Engineer: The target is a YlxR family protein from Demequina: MTLSSQPLASRTPASDPSGPVRTCVGCRKLDAQSVLMRVVLDGNLVVADLNRSLPGRGAWLHRSDECLATALQRRAFGRAFRAPQADASGITLES

The starting nanobody, numbered sequentially, is: QVQLQESGGGLVQAGGSLRLSCAASGNSRLLALMGWYRQAPGKEREFVAAIIRSGGAGYADSVKGRFTISRDNAKNTVYLQMNSLKPEDTAVYYCASGFKKYWGQGTQVTVSS

Predicted structure:
Amino acid sequence: MTLSSQPLASRTPASDPSGPVRTCVGCRKLDAQSVLMRVVLDGNLVVADLNRSLPGRGAWLHRSDECLATALQRRAFGRAFRAPQADASGITLES
Amino acid sequence: QVQLQESGGGLVQAGGSLRLSCAASGNSRLLALMGWYRQAPGKEREFVAAIIRSGGAGYADSVKGRFTISRDNAKNTVYLQMNSLKPEDTAVYYCASGFKKYWGQGTQVTVSS
């Protein structure tokens, strides 16, 4: 049973339930920006932008070990940043 | 492993300025993203500002234009210049790194009217 007046917003319990959606670079599925982690590139280092406040090109990732592992295996950060030397080995998920 | 030590807090009148410092040591990858958070009595800890090694900085809306975060990578020290202080800025200010895994003990900032 679907609620026609509440499409994607009801899936996001964040402070803005109708906020933008982004594609996870790991699993390639859409989800609300509020449940994804933004990352940015600092030199060659991929850095988590925990408060979505840092400038620059962003990429988005589910806060899950599976999506992080998939992104690393597929070299998704290098593609997302157009930076083949991107180093995401230091990314750890918030507990 | 990371160690963080804040300093520079104190009592200041509204409209005044303070400069906080956060001396950091430890694993350099864990110091790439550093930031300031604050907690007023009875409130949740809230984001203030963050900075990466290249100098890119981000701010909470409530402090934009008044606070400036900066860093000296040679000294592993992050600064928060706080101008035009308001009583609402009264809080314990915490330095953080390692995706909010490591925190200092905090420094009190009190802004009197």

Analyst: Every structure and binding outcome here comes from a model, not from a measurement.

Engineer: Is S54Y+A57V an improvement over the starting design?

Analyst: No, it's a predicted step backward. Binder Ser54 in CDR2 hydrogen-bonds to target Asp42 through both backbone and side chain, while binder Ala57 grazes target Ser53, Leu54 and Pro55. The mutant has no reliable pose. Either larger side chain could be crowding the loop.

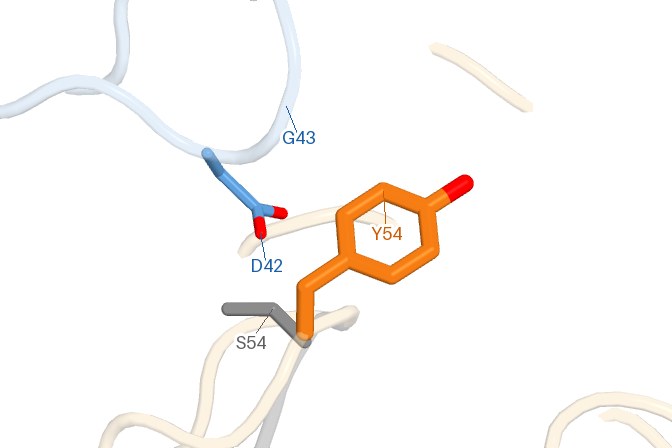
S54Y beside target Asp42 and Gly43, with the old side chain gray, the new one orange and target residues blue. These views use one predicted model apiece and draw its polar contacts as dashes; the text counts only contacts that most of the models share.

Engineer: Would ordering L33V give me a better binder?

Analyst: Yes, a better predicted binder, and it becomes the reference. In CDR1, valine packs against target Val47 as leucine did. Binder Arg29 loses its salt bridge to target Asp87 but hydrogen-bonds to the backbone of target Ser89, and binder Phe99 gains contact with target Met37. The shorter side chain may let the surfaces settle together.

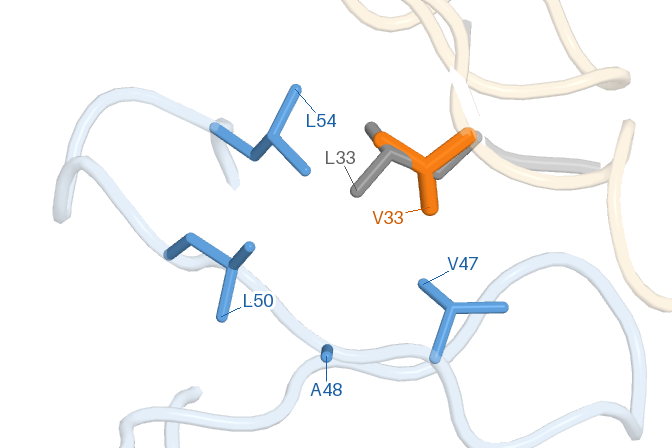
L33V with target Val47, Ala48, Leu50 and Leu54.

Engineer: Relative to that reference, is R29S+S54R tighter or looser?

Analyst: Far looser in the prediction, with no dependable pose. The swaps remove the CDR1 arginine lying against target Ser89 and Gly90, and the serine hydroxyl bonded to target Asp42. Their effects can't be separated here.

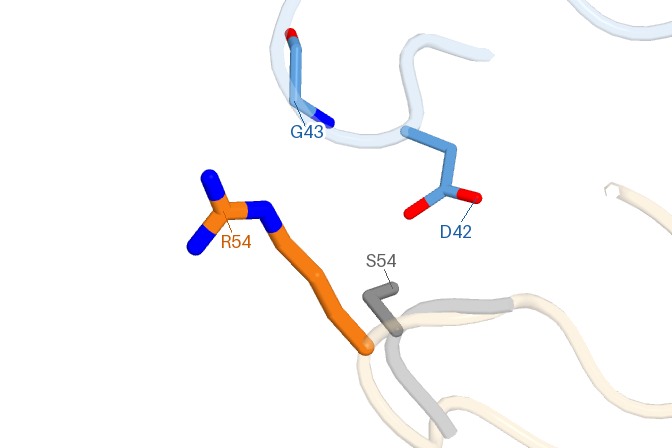
S54R near target Asp42 and Gly43.

Engineer: True or false: with I52V+K100E, the binder no longer binds as well as the reference.

Analyst: False; it's predicted to bind better, so both swaps carry forward. Binder Val52 in CDR2 keeps isoleucine's contacts with target Asp42 and Leu54. Binder Glu100 in CDR3 rests on target Leu50 as lysine did, despite the reversed charge. Binder Lys101 gains target Ser95, while binder Phe99 loses target Leu93. These shifts don't clearly explain the gain, and neither swap can be credited alone.

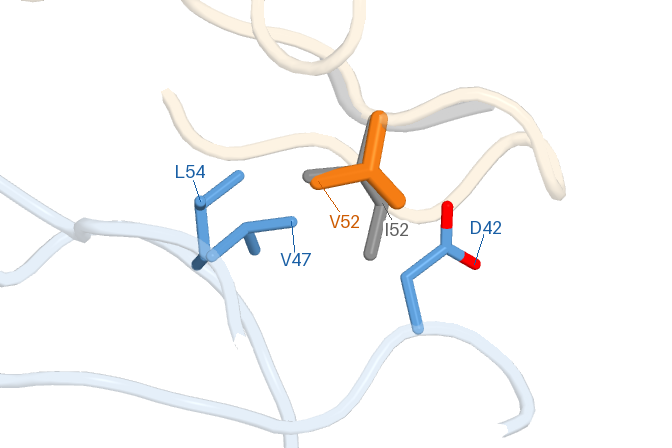
I52V among target Asp42, Val47 and Leu54.

Engineer: Were the binder to carry G58S, how would it fare?

Analyst: Likely far worse than the reference; the model can't place it with confidence. Binder Gly58 in CDR2 only skims target Ser53 and Leu54. There may be no room for a side chain, or the backbone may need glycine's flexibility.

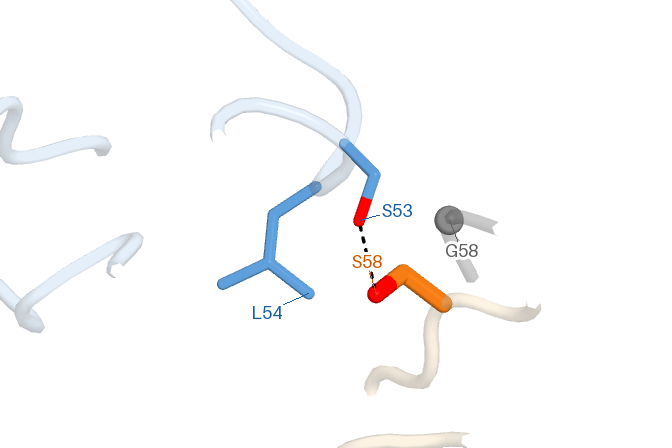
G58S next to target Ser53 and Leu54.

Engineer: Is V33I an improvement?

Analyst: No, the model makes it a step backward. Isoleucine packs against target Leu54 instead of Val47, and binder Lys101 loses target Ser95. With valine ahead of both leucine and isoleucine, this hydrophobic spot seems to suit the smaller side chain.

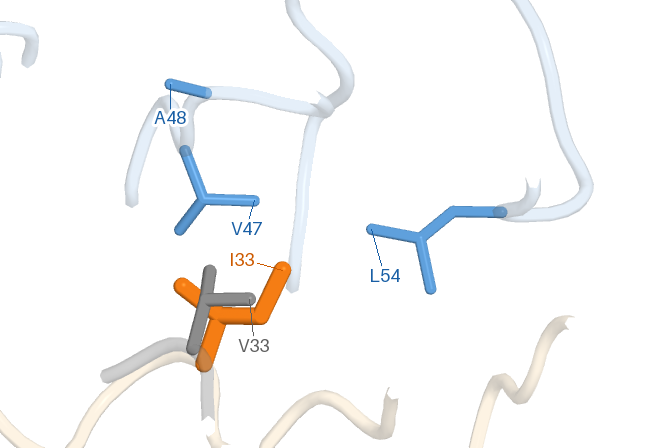
V33I with target Val47, Ala48 and Leu54.

Engineer: Would ordering S54R+K101S get me a better binder?

Analyst: No, a much worse one is predicted, without a trustworthy pose. The binder gives up Ser54's hydroxyl bond to target Asp42 and Lys101's contact with target Ser95. Arginine could in principle pair with aspartate, yet both mutants carrying S54R fare badly, though each includes another swap.

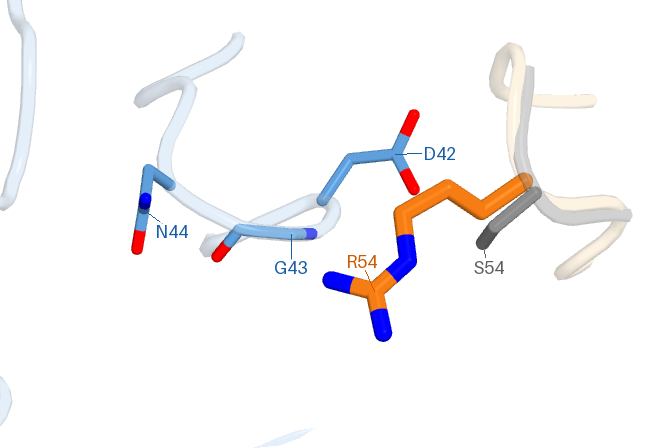
S54R laid onto the earlier design's pose, near target Asp42, Gly43 and Asn44.

Engineer: Is R29D+V52W tighter or looser?

Analyst: Much looser, as modelled, and no clear pose emerges. In the reference, binder Arg29 just brushes target Gly90, while binder Val52 nestles against target Asp42 and Leu54. Tryptophan could overfill that space, but the charge reversal may contribute too.

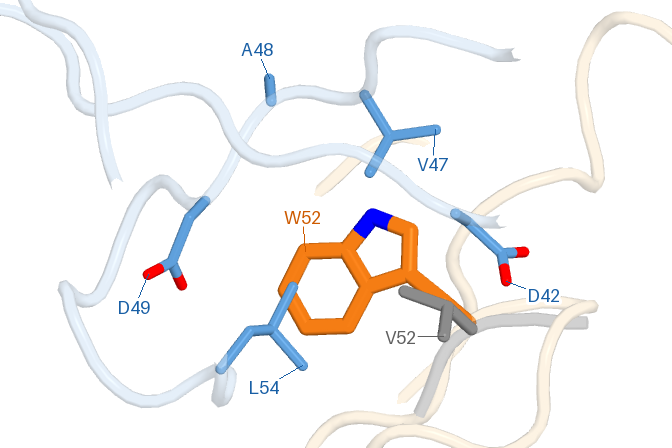
V52W laid onto the earlier design's pose, among target Asp42, Val47, Ala48, Asp49 and Leu54.

Engineer: True or false: with R29E alone, it binds less well than the reference.

Analyst: True, it's predicted to bind less well. Arginine's light touch on target Gly90 gives way to a glutamate with no lasting target contact. So small a loss explains little; a negative charge may be unwelcome near target Asp87, the arginine's original partner.

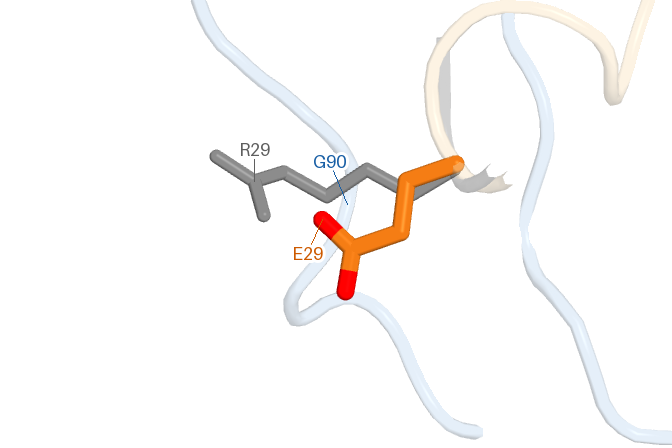
R29E near target Gly90.

Engineer: How would the binder fare with R53D?

Analyst: Likely far worse, with no settled pose. Binder Arg53 in CDR2 hydrogen-bonds to target Asp42 through its backbone. Aspartate could keep that bond in principle, so I suspect repulsion between the acidic side chains or a change in loop shape.

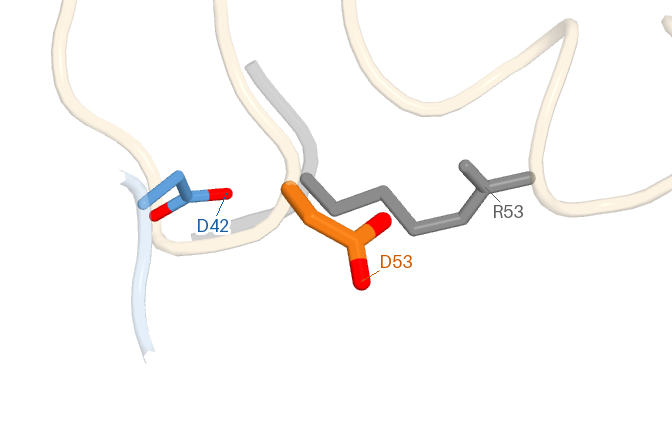
R53D beside target Asp42.

Engineer: Does E100G improve on the reference?

Analyst: No, it's a computed step backward. Binder Glu100 leans on target Leu50, whereas glycine makes no stable contact. Lysine and glutamate both offer a carbon chain to pack against leucine, which probably matters here; glycine may also loosen CDR3.

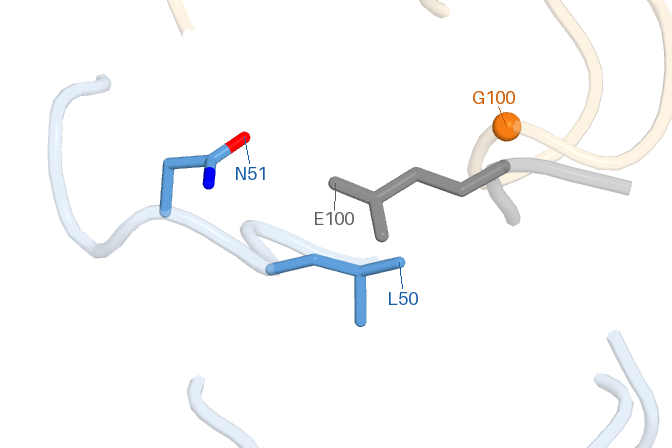
E100G with target Leu50 and Asn51.

Engineer: Would ordering K101Y give me a better binder?

Analyst: No, a worse predicted binder. Binder Lys101 in CDR3 packs against target Ser95, which tyrosine hardly reaches. A flexible, charged side chain may suit the target's chain end better than a rigid ring.

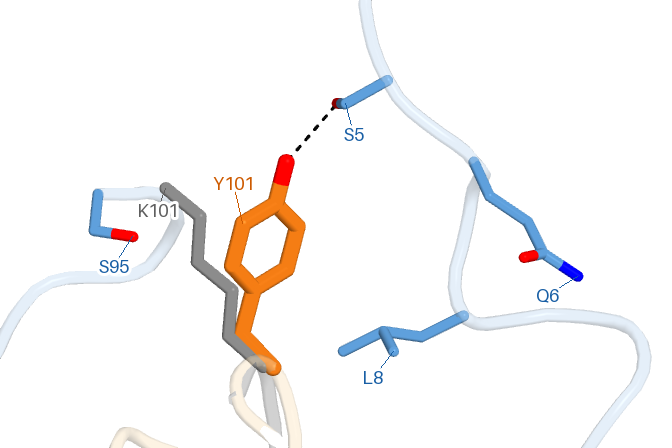
K101Y with the old binder laid onto the new pose, near target Ser5, Gln6, Leu8 and Ser95.

Engineer: Is A32V tighter or looser?

Analyst: The prediction is far looser, with the pose left uncertain. Binder Ala32 in CDR1 lightly touches target Leu45 and Val47. Those hydrophobic neighbours might seem to invite valine, but its branched side chain probably lacks room.

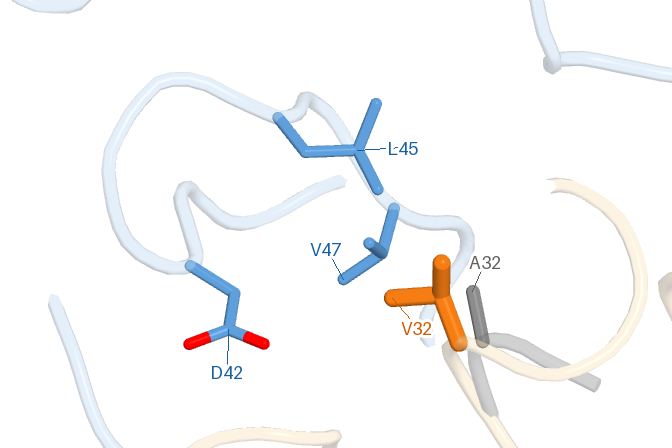
A32V near target Asp42, Leu45 and Val47.

Engineer: True or false: with S54N, it no longer binds as well.

Analyst: True, it's expected to bind far less well, and there's no convincing pose. This swap isolates binder position 54. Asparagine can hydrogen-bond too, so serine's fit to target Asp42 probably depends on its small size and hydroxyl placement. That also agrees with the tyrosine and arginine mutants.

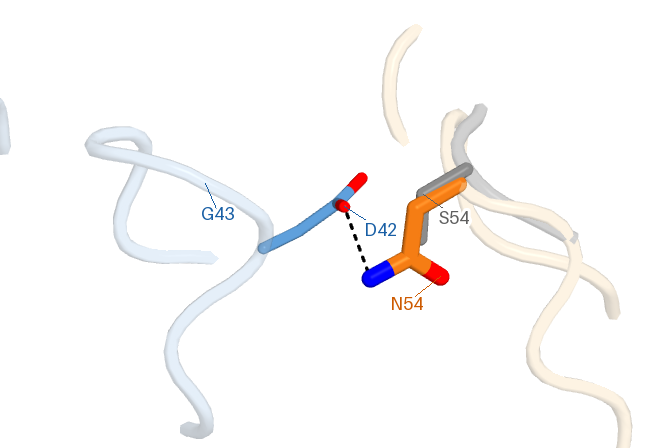
S54N beside target Asp42 and Gly43.

Engineer: Were the binder to carry F99Q, how would it fare?

Analyst: Likely far better, and it becomes the reference. Binder Phe99 in CDR3 packs against target Ala48, Ile91 and Thr92. Glutamine keeps Ala48, gives up Ile91 and hydrogen-bonds to the backbone of Thr92, while binder Lys101 loses target Ser95. Satisfying a backbone polar group is plausibly worth more here than the ring's packing.

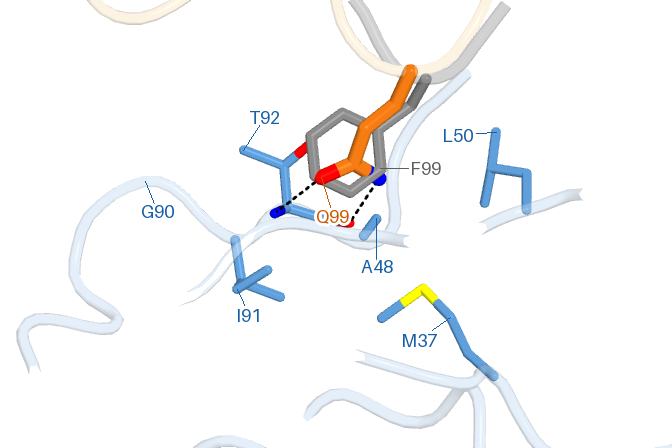
F99Q among target Met37, Ala48, Leu50, Gly90, Ile91 and Thr92.

Engineer: Is G58Q an improvement over that?

Analyst: No, it's a large predicted step backward, with no credible pose. Glutamine replaces the glycine that skims target Ser53 and Leu54. As serine also fares badly, the position seems to need glycine's size or flexibility.

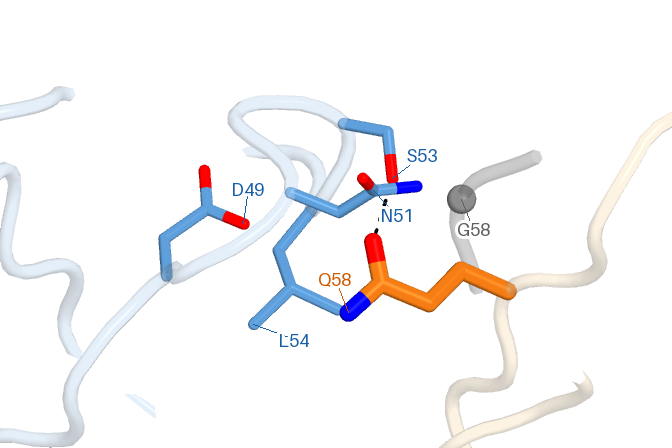
G58Q near target Asp49, Asn51, Ser53 and Leu54.

Engineer: Which design comes out best overall?

Analyst: The one carrying L33V+I52V+F99Q+K100E, predicted to bind far better than the start, with a confidently modelled interface: QVQLQESGGGLVQAGGSLRLSCAASGNSRLLAVMGWYRQAPGKEREFVAAIVRSGGAGYADSVKGRFTISRDNAKNTVYLQMNSLKPEDTAVYYCASGQEKYWGQGTQVTVSS

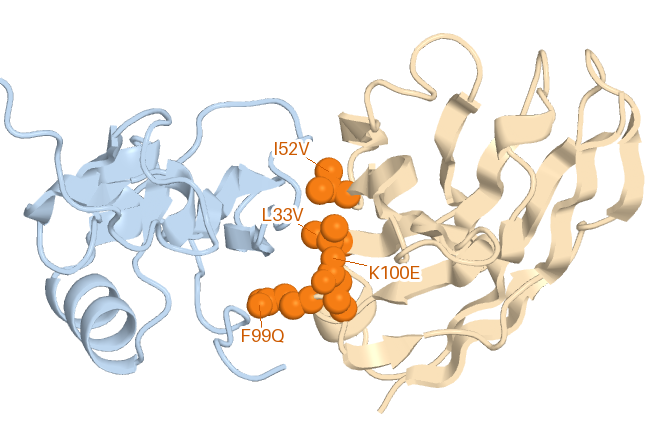
The whole final complex, with the target pale blue, the binder pale orange and side chains that differ from the start as orange spheres.

Engineer: What does this target want from a binder?

Analyst: The predictions favor a close fit around target Asp42, which hydrogen-bonds to the binder's Arg53 backbone and small, polar Ser54. They favor compact hydrophobic side chains nearby: binder Val33 on target Val47, and binder Val52 on target Asp42 and Leu54, though I52V is never tried alone.

In CDR3, they favor glutamine at 99, bonding to the backbone of target Thr92, and a side chain at 100 long enough to rest on target Leu50. Binder Arg29 reaches target Ser89 and Gly90. In the framework, binder Tyr37 hydrogen-bonds to target Asn51 and binder Phe47 packs against target Asn51 and Ser53, but neither is varied.

The things to avoid, by these predictions, are anything larger than the binder's Ala32, Val33, Ser54 and Gly58, acidic residues at 29 or 53, glycine at 100, tyrosine at 101 and possibly bulk at 52.